User: The target is an HTH marR-type domain-containing protein: MNENALPDNAHPDDPHPDDPYLDDPHPGEAHRSESHPVGDAHHGADGAEHAAVDGRVVDDGDDLDVHAFTTAVENFNRFYIRLPTLEKLPFTTLSVLDTLAFGGSPRRLTELTRTEQLTQPAITQLVTRLERDGLVERRPDPSDGRAVLVHITEAGRRVGRSRHQDRTRHLSPLVARLSPEDRRALAAALPALTRLAELGRADG

The starting design is an 82-residue minibinder: ESFAEFLKQLFQFYKSRGGWFFDFDMDGALEEAEELLGDMYEARIEGASPEQRAEEAKIHEERMKQLREEFQRRKEELERQQ

A model of the two together, with the target as the first chain:
């Protein structure tokens, strides 16, 4: 029976209270591409299994194999980023919408230039196109009348939610084919994965 | 602010997002970049004299050529890494 095993403290069918859906800190498009250099080292091999110590306390046999973890995440990510979505939007559109939805809205146009690493003329035209499509709105900055704030609209937020929903729809049947033990293991790992992502962001 | 610097920044943007996407759509990314350059060109020629439009058109065509060449070079490089 492929019953959805309930994780500890989980709501069975709703996103839990810190769900990033509307304030999504988990944009699938703005992830760590540059953190995917595959190591040439042989992992898990031959008595060199003691994780490299980076100022952390590590006990033999009681700690996470970071090389195996990295490999698993890389393999899952290769699958995950290919999950189909109903809307096929340009990367620049998705990047700006994710920045506004995840990093907060509104934002100054000049902040978008820095965040997106595009020239100001390019960002201006991209925002003009997004506004024409109803995905963002420009408004004067009340604290600086010369500056422009870019607001994500509900239609713009729906883009992110729709992509999340598409991925969830495709993952659900695969999760249902896992053993109950595997589903429990994944559920138990969710808080740790969330915390690890938070630690990575906080160091910025 | 040279066009070469714009291309470098544009490609860094796509690299930061597309480096993990094995079905990354380089042709779709090129199409989007072409539309962006077109929008920037149209903004520059709005209200421009016939002489200014002629000069901007020449610049725009050269920039489109450079954009396409850069994307083709990167596409070939990515295919070699596959």
């Amino acid at each position: 029976m492929n019953e959805n095993a309930l994780p500890d403290n989980a709501h069975p069918d709703d996103p839990h209270p810190d769900d990033p859906y509307l304030d999504d800190p988990h944009p699938g498009e703005a992830h760590r591409s540059e953190s995917h250099p595959v190591g040439d080292a042989h992992h898990g091999a031959d008595g060199a299994e003691h994780a490299a110590v980076d100022g952390r306390v590590v006990d033999d046999g009681d700690d996470l194999d970071v090389h195996a973890f990295t490999t698993a995440v890389e393999n899952f990510n290769r699958f995950y980023i290919r999950l189909p979505t109903l809307e096929k939007l340009p990367f620049t559109t998705l990047s700006v919408l994710d920045t506004l939805a995840f990093g907060g809205s509104p934002r100054r146009l000049t902040e978008l230039t820095r965040t997106e690493q595009l020239t100001q003329p390019a960002i201006t035209q991209l925002v003009t196109r997004l506004e024409r499509d109803g995905l963002v709105e420009r408004r004067p900055d009340p604290s600086d009348g010369r500056a422009v704030l870019v607001h994500i609209t509900e239609a713009g937020r729906r883009v992110g939610r729709s992509r999340h929903q598409d991925r969830t729809r495709h993952l659900s049947p695969l999760v249902a084919r896992l053993s109950p033990e595997d589903r429990r293991a994944l559920a138990a790992a969710l808080p740790a994965l969330t915390r690890l992502a938070e630690l990575g962001r906080a160091d910025g | 602010e040279s066009f070469a610097e714009f291309l470098k920044q544009l490609f860094q943007f796509y690299k930061s997002r597309g480096g993990w996407f094995f079905d990354f759509d380089m042709d779709g990314a090129l199409e989007e970049a072409e539309e962006l350059l077109g929008d920037m060109y149209e903004a520059r020629i709005e209200g421009a004299s016939p002489e200014q439009r002629a000069e901007e058109a020449k610049i725009h065509e050269e920039r489109m050529k450079q954009l396409r060449e850069e994307f083709q070079r990167r596409k070939e490089e990515l295919e070699r890494q596959q």

Where do they meet?

Reply: The binder's first helix lies against target F91, T92, S95, L118 and T119. The following loop reaches target R78 and R82, and the second helix meets target P90 to T92, P121, A122, Q125 and R129. All structures and binding effects here are computed, not measured.

User: The first candidate is L10→G/W20→S/A43→L. In the first helix, L10 rests on target L118 and W20 has no stable partner; in the second, A43 grazes target Q125. Which direction does binding move?

Reply: Downward, by prediction, with no reliable binding geometry. Glycine may cost both packing and helix stability, but the three swaps cannot be separated.

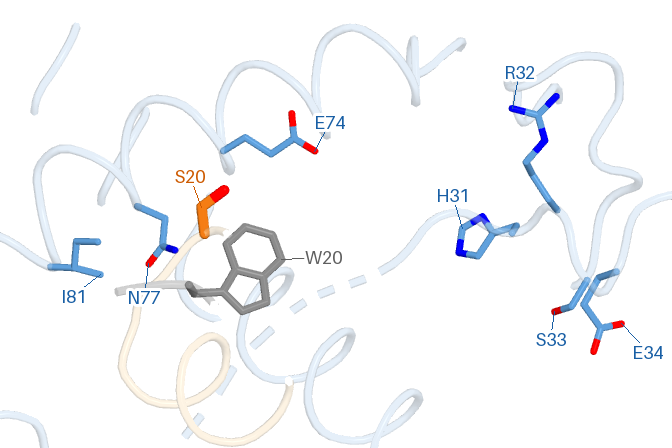
W20→S near target E74, N77 and I81, with the old side chain gray, the new one orange and target residues blue. These views use one predicted model apiece and draw its polar contacts as dashes; only those that persist from model to model count as bonds in the text.

User: Binder F13, in the first helix, sits against target F91, T92, S95 and L118. Is F13→D an upgrade over the incumbent, the best design so far?

Reply: No, it's a predicted downgrade, and its placement is uncertain. A small, charged aspartate probably cannot replace a ring on this largely nonpolar patch.

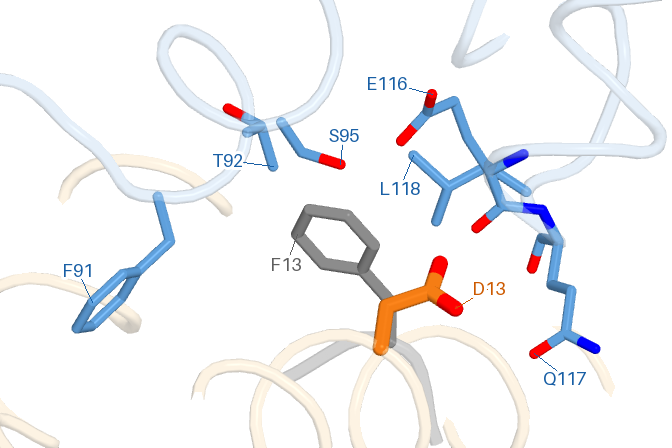
F13→D overlaid on the earlier pose, beside target F91, T92, S95 and L118.

User: Binder R17, in the first helix, hydrogen-bonds to target S95, loop residue D23 touches target R82, and W20 lacks a steady contact. Is R17→D/W20→T/D23→Q expected to be affinity-enhancing or affinity-reducing?

Reply: Expected to be reducing. The new contacts are unresolved; losing arginine's reach toward target S95 is one possible cause.

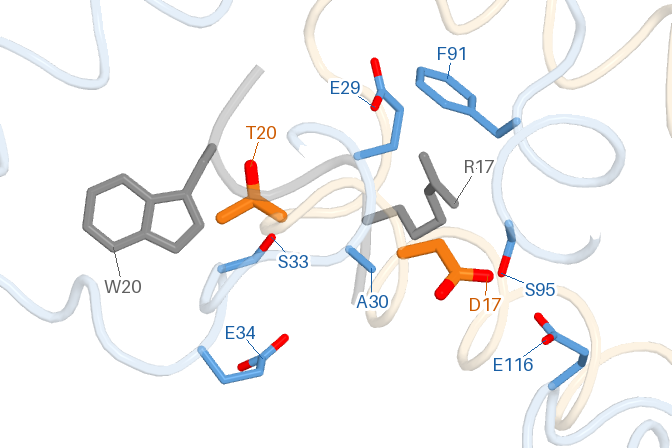
R17→D/W20→T overlaid on the earlier pose, near target F91, S95 and E116.

User: Binder L36, in the second helix, leans on target A122. Does binding get worse or better with L36→I?

Reply: Worse, the prediction says, and no dependable pose emerges. Isoleucine is similarly hydrophobic but branches nearer the backbone, so shape or helix preference may matter.

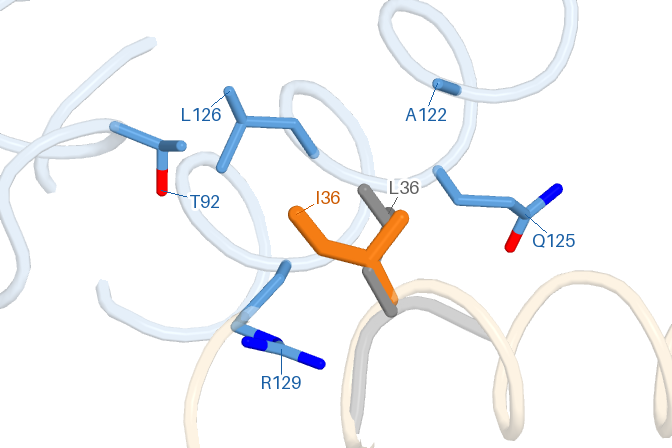
L36→I overlaid on the earlier pose, near target A122, Q125 and L126.

User: Explain what Q9→Y/F22→E/M40→H does to binding. First-helix Q9 brushes target Q117 to T119, loop F22 lies on target R78 and R82, and second-helix M40 covers target P121, A122 and Q125.

Reply: It impairs predicted binding and leaves the arrangement unclear. Making two hydrophobic contact residues polar could be responsible, though no swap is isolated.

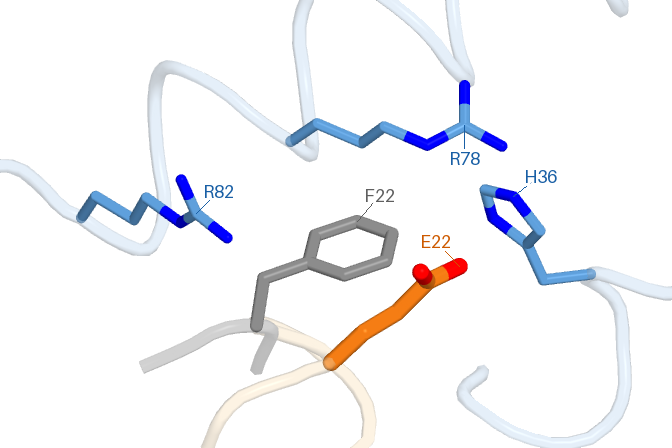
F22→E overlaid on the earlier pose, beside target R78 and R82.

User: How does R17→E/D23→T/L36→A compare with the incumbent in affinity? The original residues contact target S95, R82 and A122, respectively.

Reply: It is predicted to fall short, without a trustworthy pose. Charge reversal at binder position 17 or reduced packing at 36 may contribute. The starting design stays.

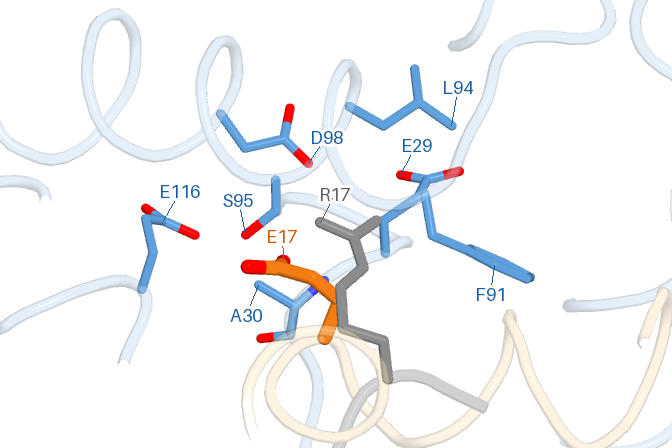
R17→E overlaid on the earlier pose, near target S95, D98 and E116.

User: Which direction does binding move with F13→H, changing the ring that meets target F91, T92, S95 and L118?

Reply: Upward, by prediction, making this the incumbent. H13 still touches target F91, T92 and L118 and adds a hydrogen bond to the target E116 backbone, so a polar ring seems to suit this spot. The binder shifts: L10 leaves target L118, while Q9, S16 and R17 gain hydrogen bonds to target T119, Q117 and T99, respectively.

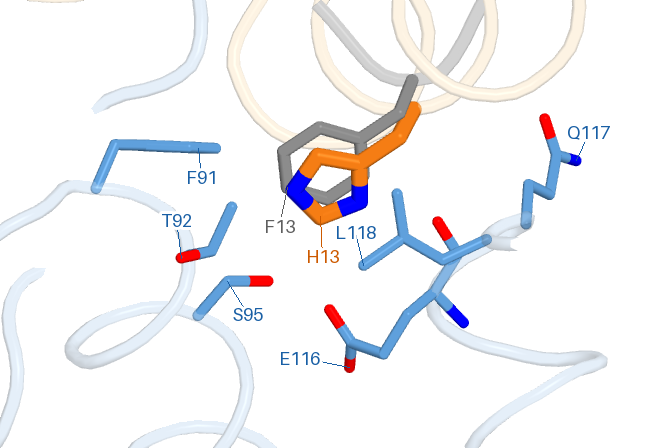
F13→H with the binders superimposed, near target F91, T92, E116 and L118.

User: Binder R17 now touches target F91, hydrogen-bonds to target S95 and T99, and forms a salt bridge with target E116. Is R17→T an upgrade?

Reply: No, it's a computed downgrade, with no clear docking position. Short, neutral threonine probably cannot sustain that network.

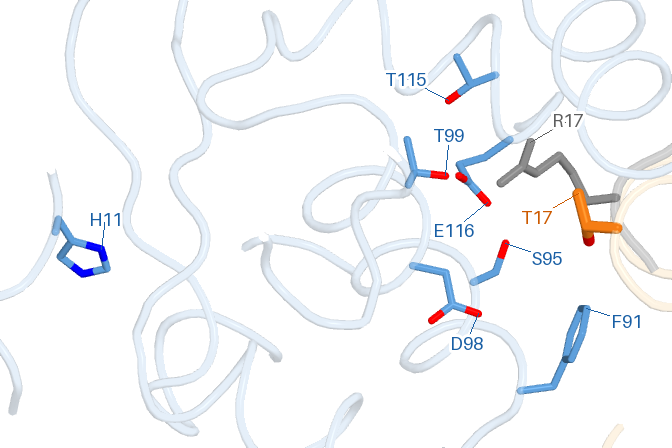
R17→T near target S95, D98, T99 and E116.

User: Next is F24→Y/E32→D/D39→E. Loop F24 contacts target R78 and R82. In the second helix, E32 hydrogen-bonds to target F91 and T92, and D39 pairs with target R129. Is this expected to enhance or reduce affinity?

Reply: Expected to enhance it, and all three swaps carry forward. In a shifted pose, Y24 hydrogen-bonds to target R78, D32 keeps the hydrogen bonds and adds a salt bridge to target R129, and E39 pairs with target R129 and R132. Binder E35 loses its bridge to target R129, and L36 leaves target A122. Better-placed acids may explain the gain, but no single swap earns the credit.

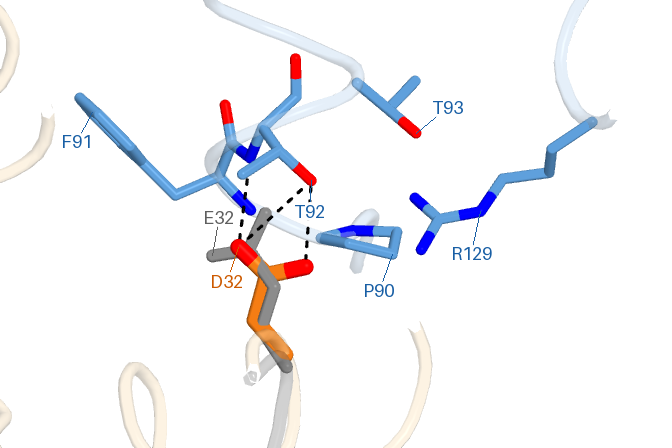
E32→D near target P90, F91, T92 and R129.

User: Does binding get worse or better with Q9→K/F21→A/M40→V? Q9 bonds to the target T119 backbone, loop F21 touches target I81 and F91, and M40 covers target P121, A122 and Q125.

Reply: Far worse, by prediction, and the binder cannot be placed reliably. Shrinking two hydrophobic side chains plausibly removes packing, while lysine may disrupt the backbone bond.

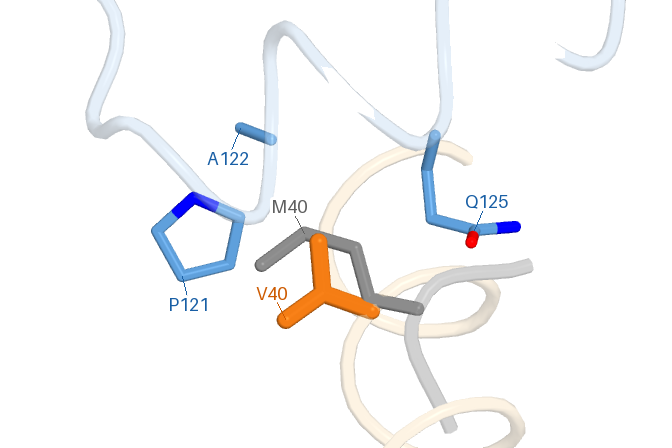
M40→V beside target P121, A122 and Q125.

User: Binder G18, in the first helix, only skims target F91. Explain what G18→M does to binding.

Reply: It impairs modelled binding. M18 does settle against target F91, as does D32, but the binder moves, and F6, Y14 and S16 lose their respective contacts with target A122, T92 and Q117. The added bulk may displace the helix.

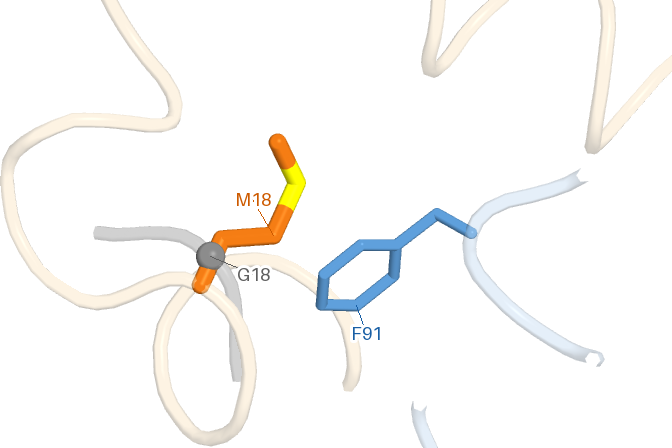
G18→M beside target F91.

User: How does H13→Y/W20→Y/E35→Q compare with the incumbent? H13 bonds to the target E116 backbone, W20 now rests on target E74 and N77, and second-helix E35 touches target R129.

Reply: It falls far short in predicted affinity. Y13 hydrogen-bonds to target S95 and E116 but lacks the backbone bond, Y20 has no lasting contact, and Q35 bonds to target R129. The pose shifts, and binder Q9 and S16 lose their hydrogen bonds. The larger ring at 13 or the missing tryptophan could be responsible.

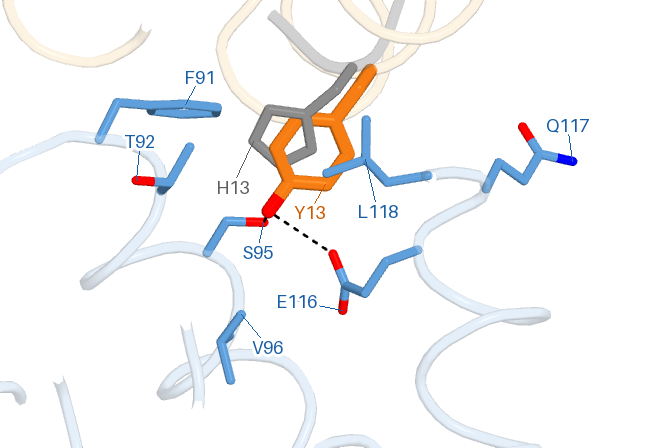
H13→Y near target F91, S95, E116 and L118.

User: Binder Q9 lies against target L118 and bonds to the target T119 backbone. Which direction does binding move with Q9→W alone?

Reply: Sharply downward, by prediction, with no credible pose. A bulky indole probably cannot reproduce the slender amide's fit against that loop.

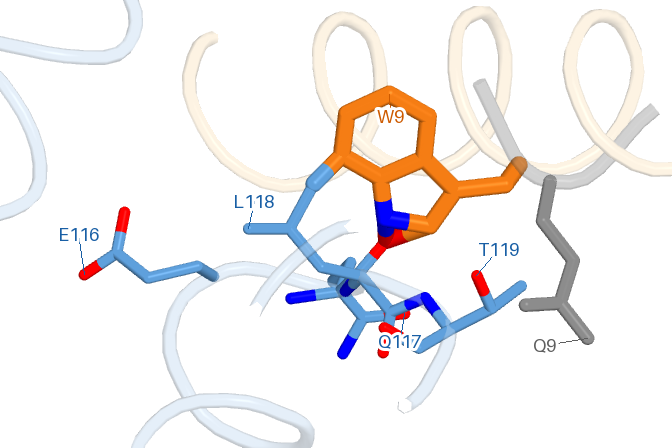
Q9→W beside target Q117, L118 and T119.

User: Is G28→E/E35→Q/A48→M an upgrade? E35 touches target R129, while second-helix G28 and loop A48 have no regular partners.

Reply: Yes, it's a predicted upgrade and becomes the incumbent. E28 forms a salt bridge with target K88, Q35 stays on target R129, and M48 makes no steady contact. As the pose adjusts, Q9 gains packing against target T119 and D32 against target F91, while Y14 leaves target T92. The new charge pair is a plausible cause, though not an isolated one.

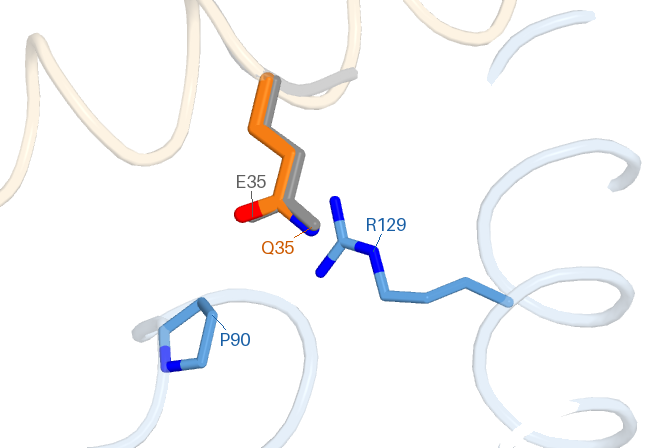
E35→Q with the binders superimposed, near target P90 and R129.

User: Is H13→F/S16→Q/F22→Y expected to enhance or reduce affinity? H13 bonds to the target E116 backbone, first-helix S16 bonds to target Q117, and F22 now just grazes target R78.

Reply: Expected to reduce it. F13 packs broadly, including on target F91, T92 and S95, but cannot make histidine's hydrogen bond. Q16 keeps the bond to target Q117, Y22 finds no steady partner, and binder F6 and Q9 lose some packing. This fits the earlier preference for histidine, although the other swaps may contribute.

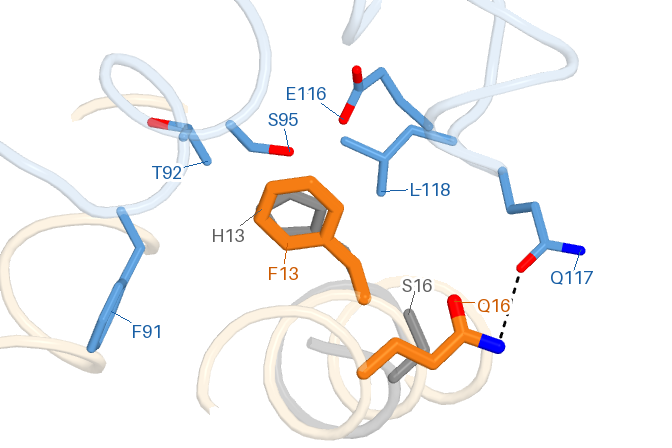
H13→F/S16→Q near target F91, E116, Q117 and L118.

User: Does binding get worse or better with D25→E/E39→S/E79→L? E39 touches target Q125 and pairs with target R129; loop D25 and third-helix E79 have no stable target contacts.

Reply: Much worse, as computed. In a shifted pose, E25 reaches target I81 and L79 stays unengaged, while S39 merely brushes target Q125. Losing the salt bridge is the likeliest explanation, though the swaps come together.

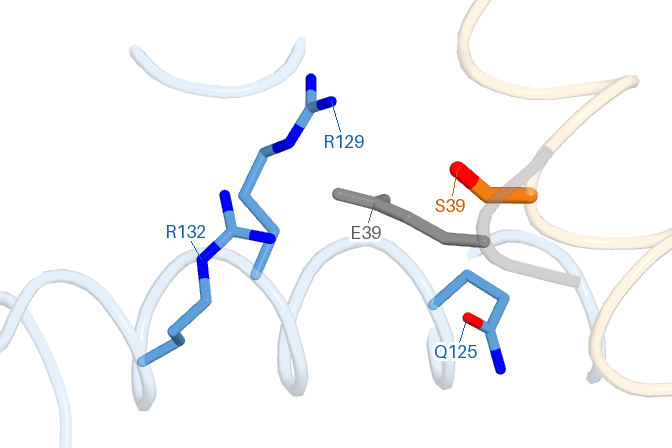
E39→S near target Q125, R129 and R132.

User: Binder A29, in the second helix, has no consistent contact with the target. Explain what A29→L does to binding.

Reply: It enhances predicted binding and is kept. L29 reaches target F91, and binder F21 gains contacts with target L94, S95 and D98. Leucine probably fills out the hydrophobic cluster around that target ring without displacing the binder.

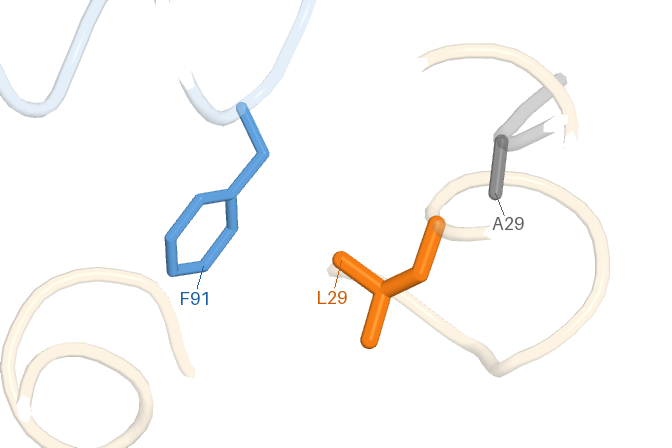
A29→L beside target F91.

User: Binder E28 lies against target K88 and forms a salt bridge with it. How does E28→Y compare with the incumbent?

Reply: It matches it closely in predicted affinity, so the incumbent stays. Y28 touches target F91 and hydrogen-bonds to the backbone of target L89 and F91. The pose changes, with binder H13, W20 and Y24 gaining packing while F21 leaves target F91, L94 and S95. Gains and losses appear to cancel.

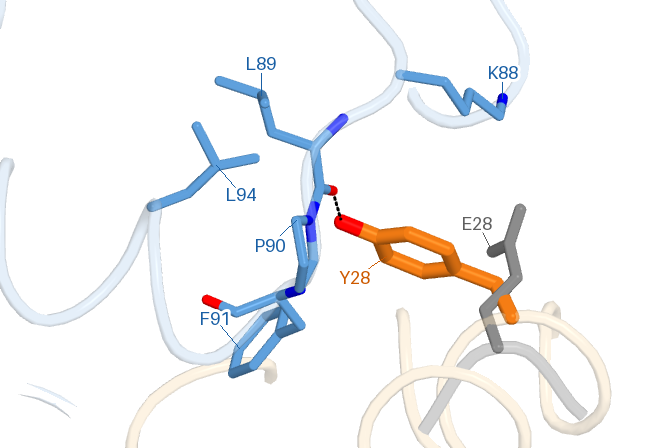
E28→Y near target K88, L89, F91 and L94.

User: Which design is best overall?

Reply: The candidate that adds A29→L, with this sequence: ESFAEFLKQLFQHYKSRGGWFFDYDMDELLEDAEQLLGEMYEARIEGMSPEQRAEEAKIHEERMKQLREEFQRRKEELERQQ

It carries F13→H/F24→Y/G28→E/A29→L/E32→D/E35→Q/D39→E/A48→M. It is predicted to bind far better than the start, and its interface is modelled with confidence.

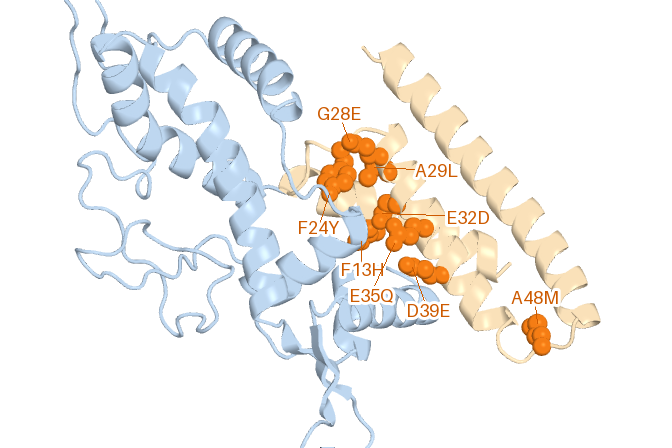
The final complex, with the target pale blue, the binder pale orange and side chains that differ from the start as orange spheres.

User: What does this target want from a binder?

Reply: The predictions favor hydrophobic packing around target F91, supplied by binder Y14, F21, Y24 and L29, with well-fitted polar groups alongside. In the first helix, that means glutamine at 9 and histidine at 13 for the backbone of target T119 and E116, and arginine at 17 for target S95, D98 and T99.

In the second helix, they favor an acid at 32 to hydrogen-bond to target F91 and T92, and another at 39 to pair with target R129. Binder L36 rests on target L126, and M40 covers target P121, A122 and Q125. Binder position 28 accepts glutamate or tyrosine about equally. The preferences at binder 21, 24, 32, 39 and 40 are less certain because they rest on combined swaps, and Y14 is never varied.

The predictions argue against tryptophan at binder position 9, aspartate at 13, short or acidic residues at 17, methionine's bulk at 18 and isoleucine at 36. Candidates that trim binder 21 and 40, or remove the acid at 39, also fare poorly. An added contact seems to help only when it does not cost more elsewhere in the interface.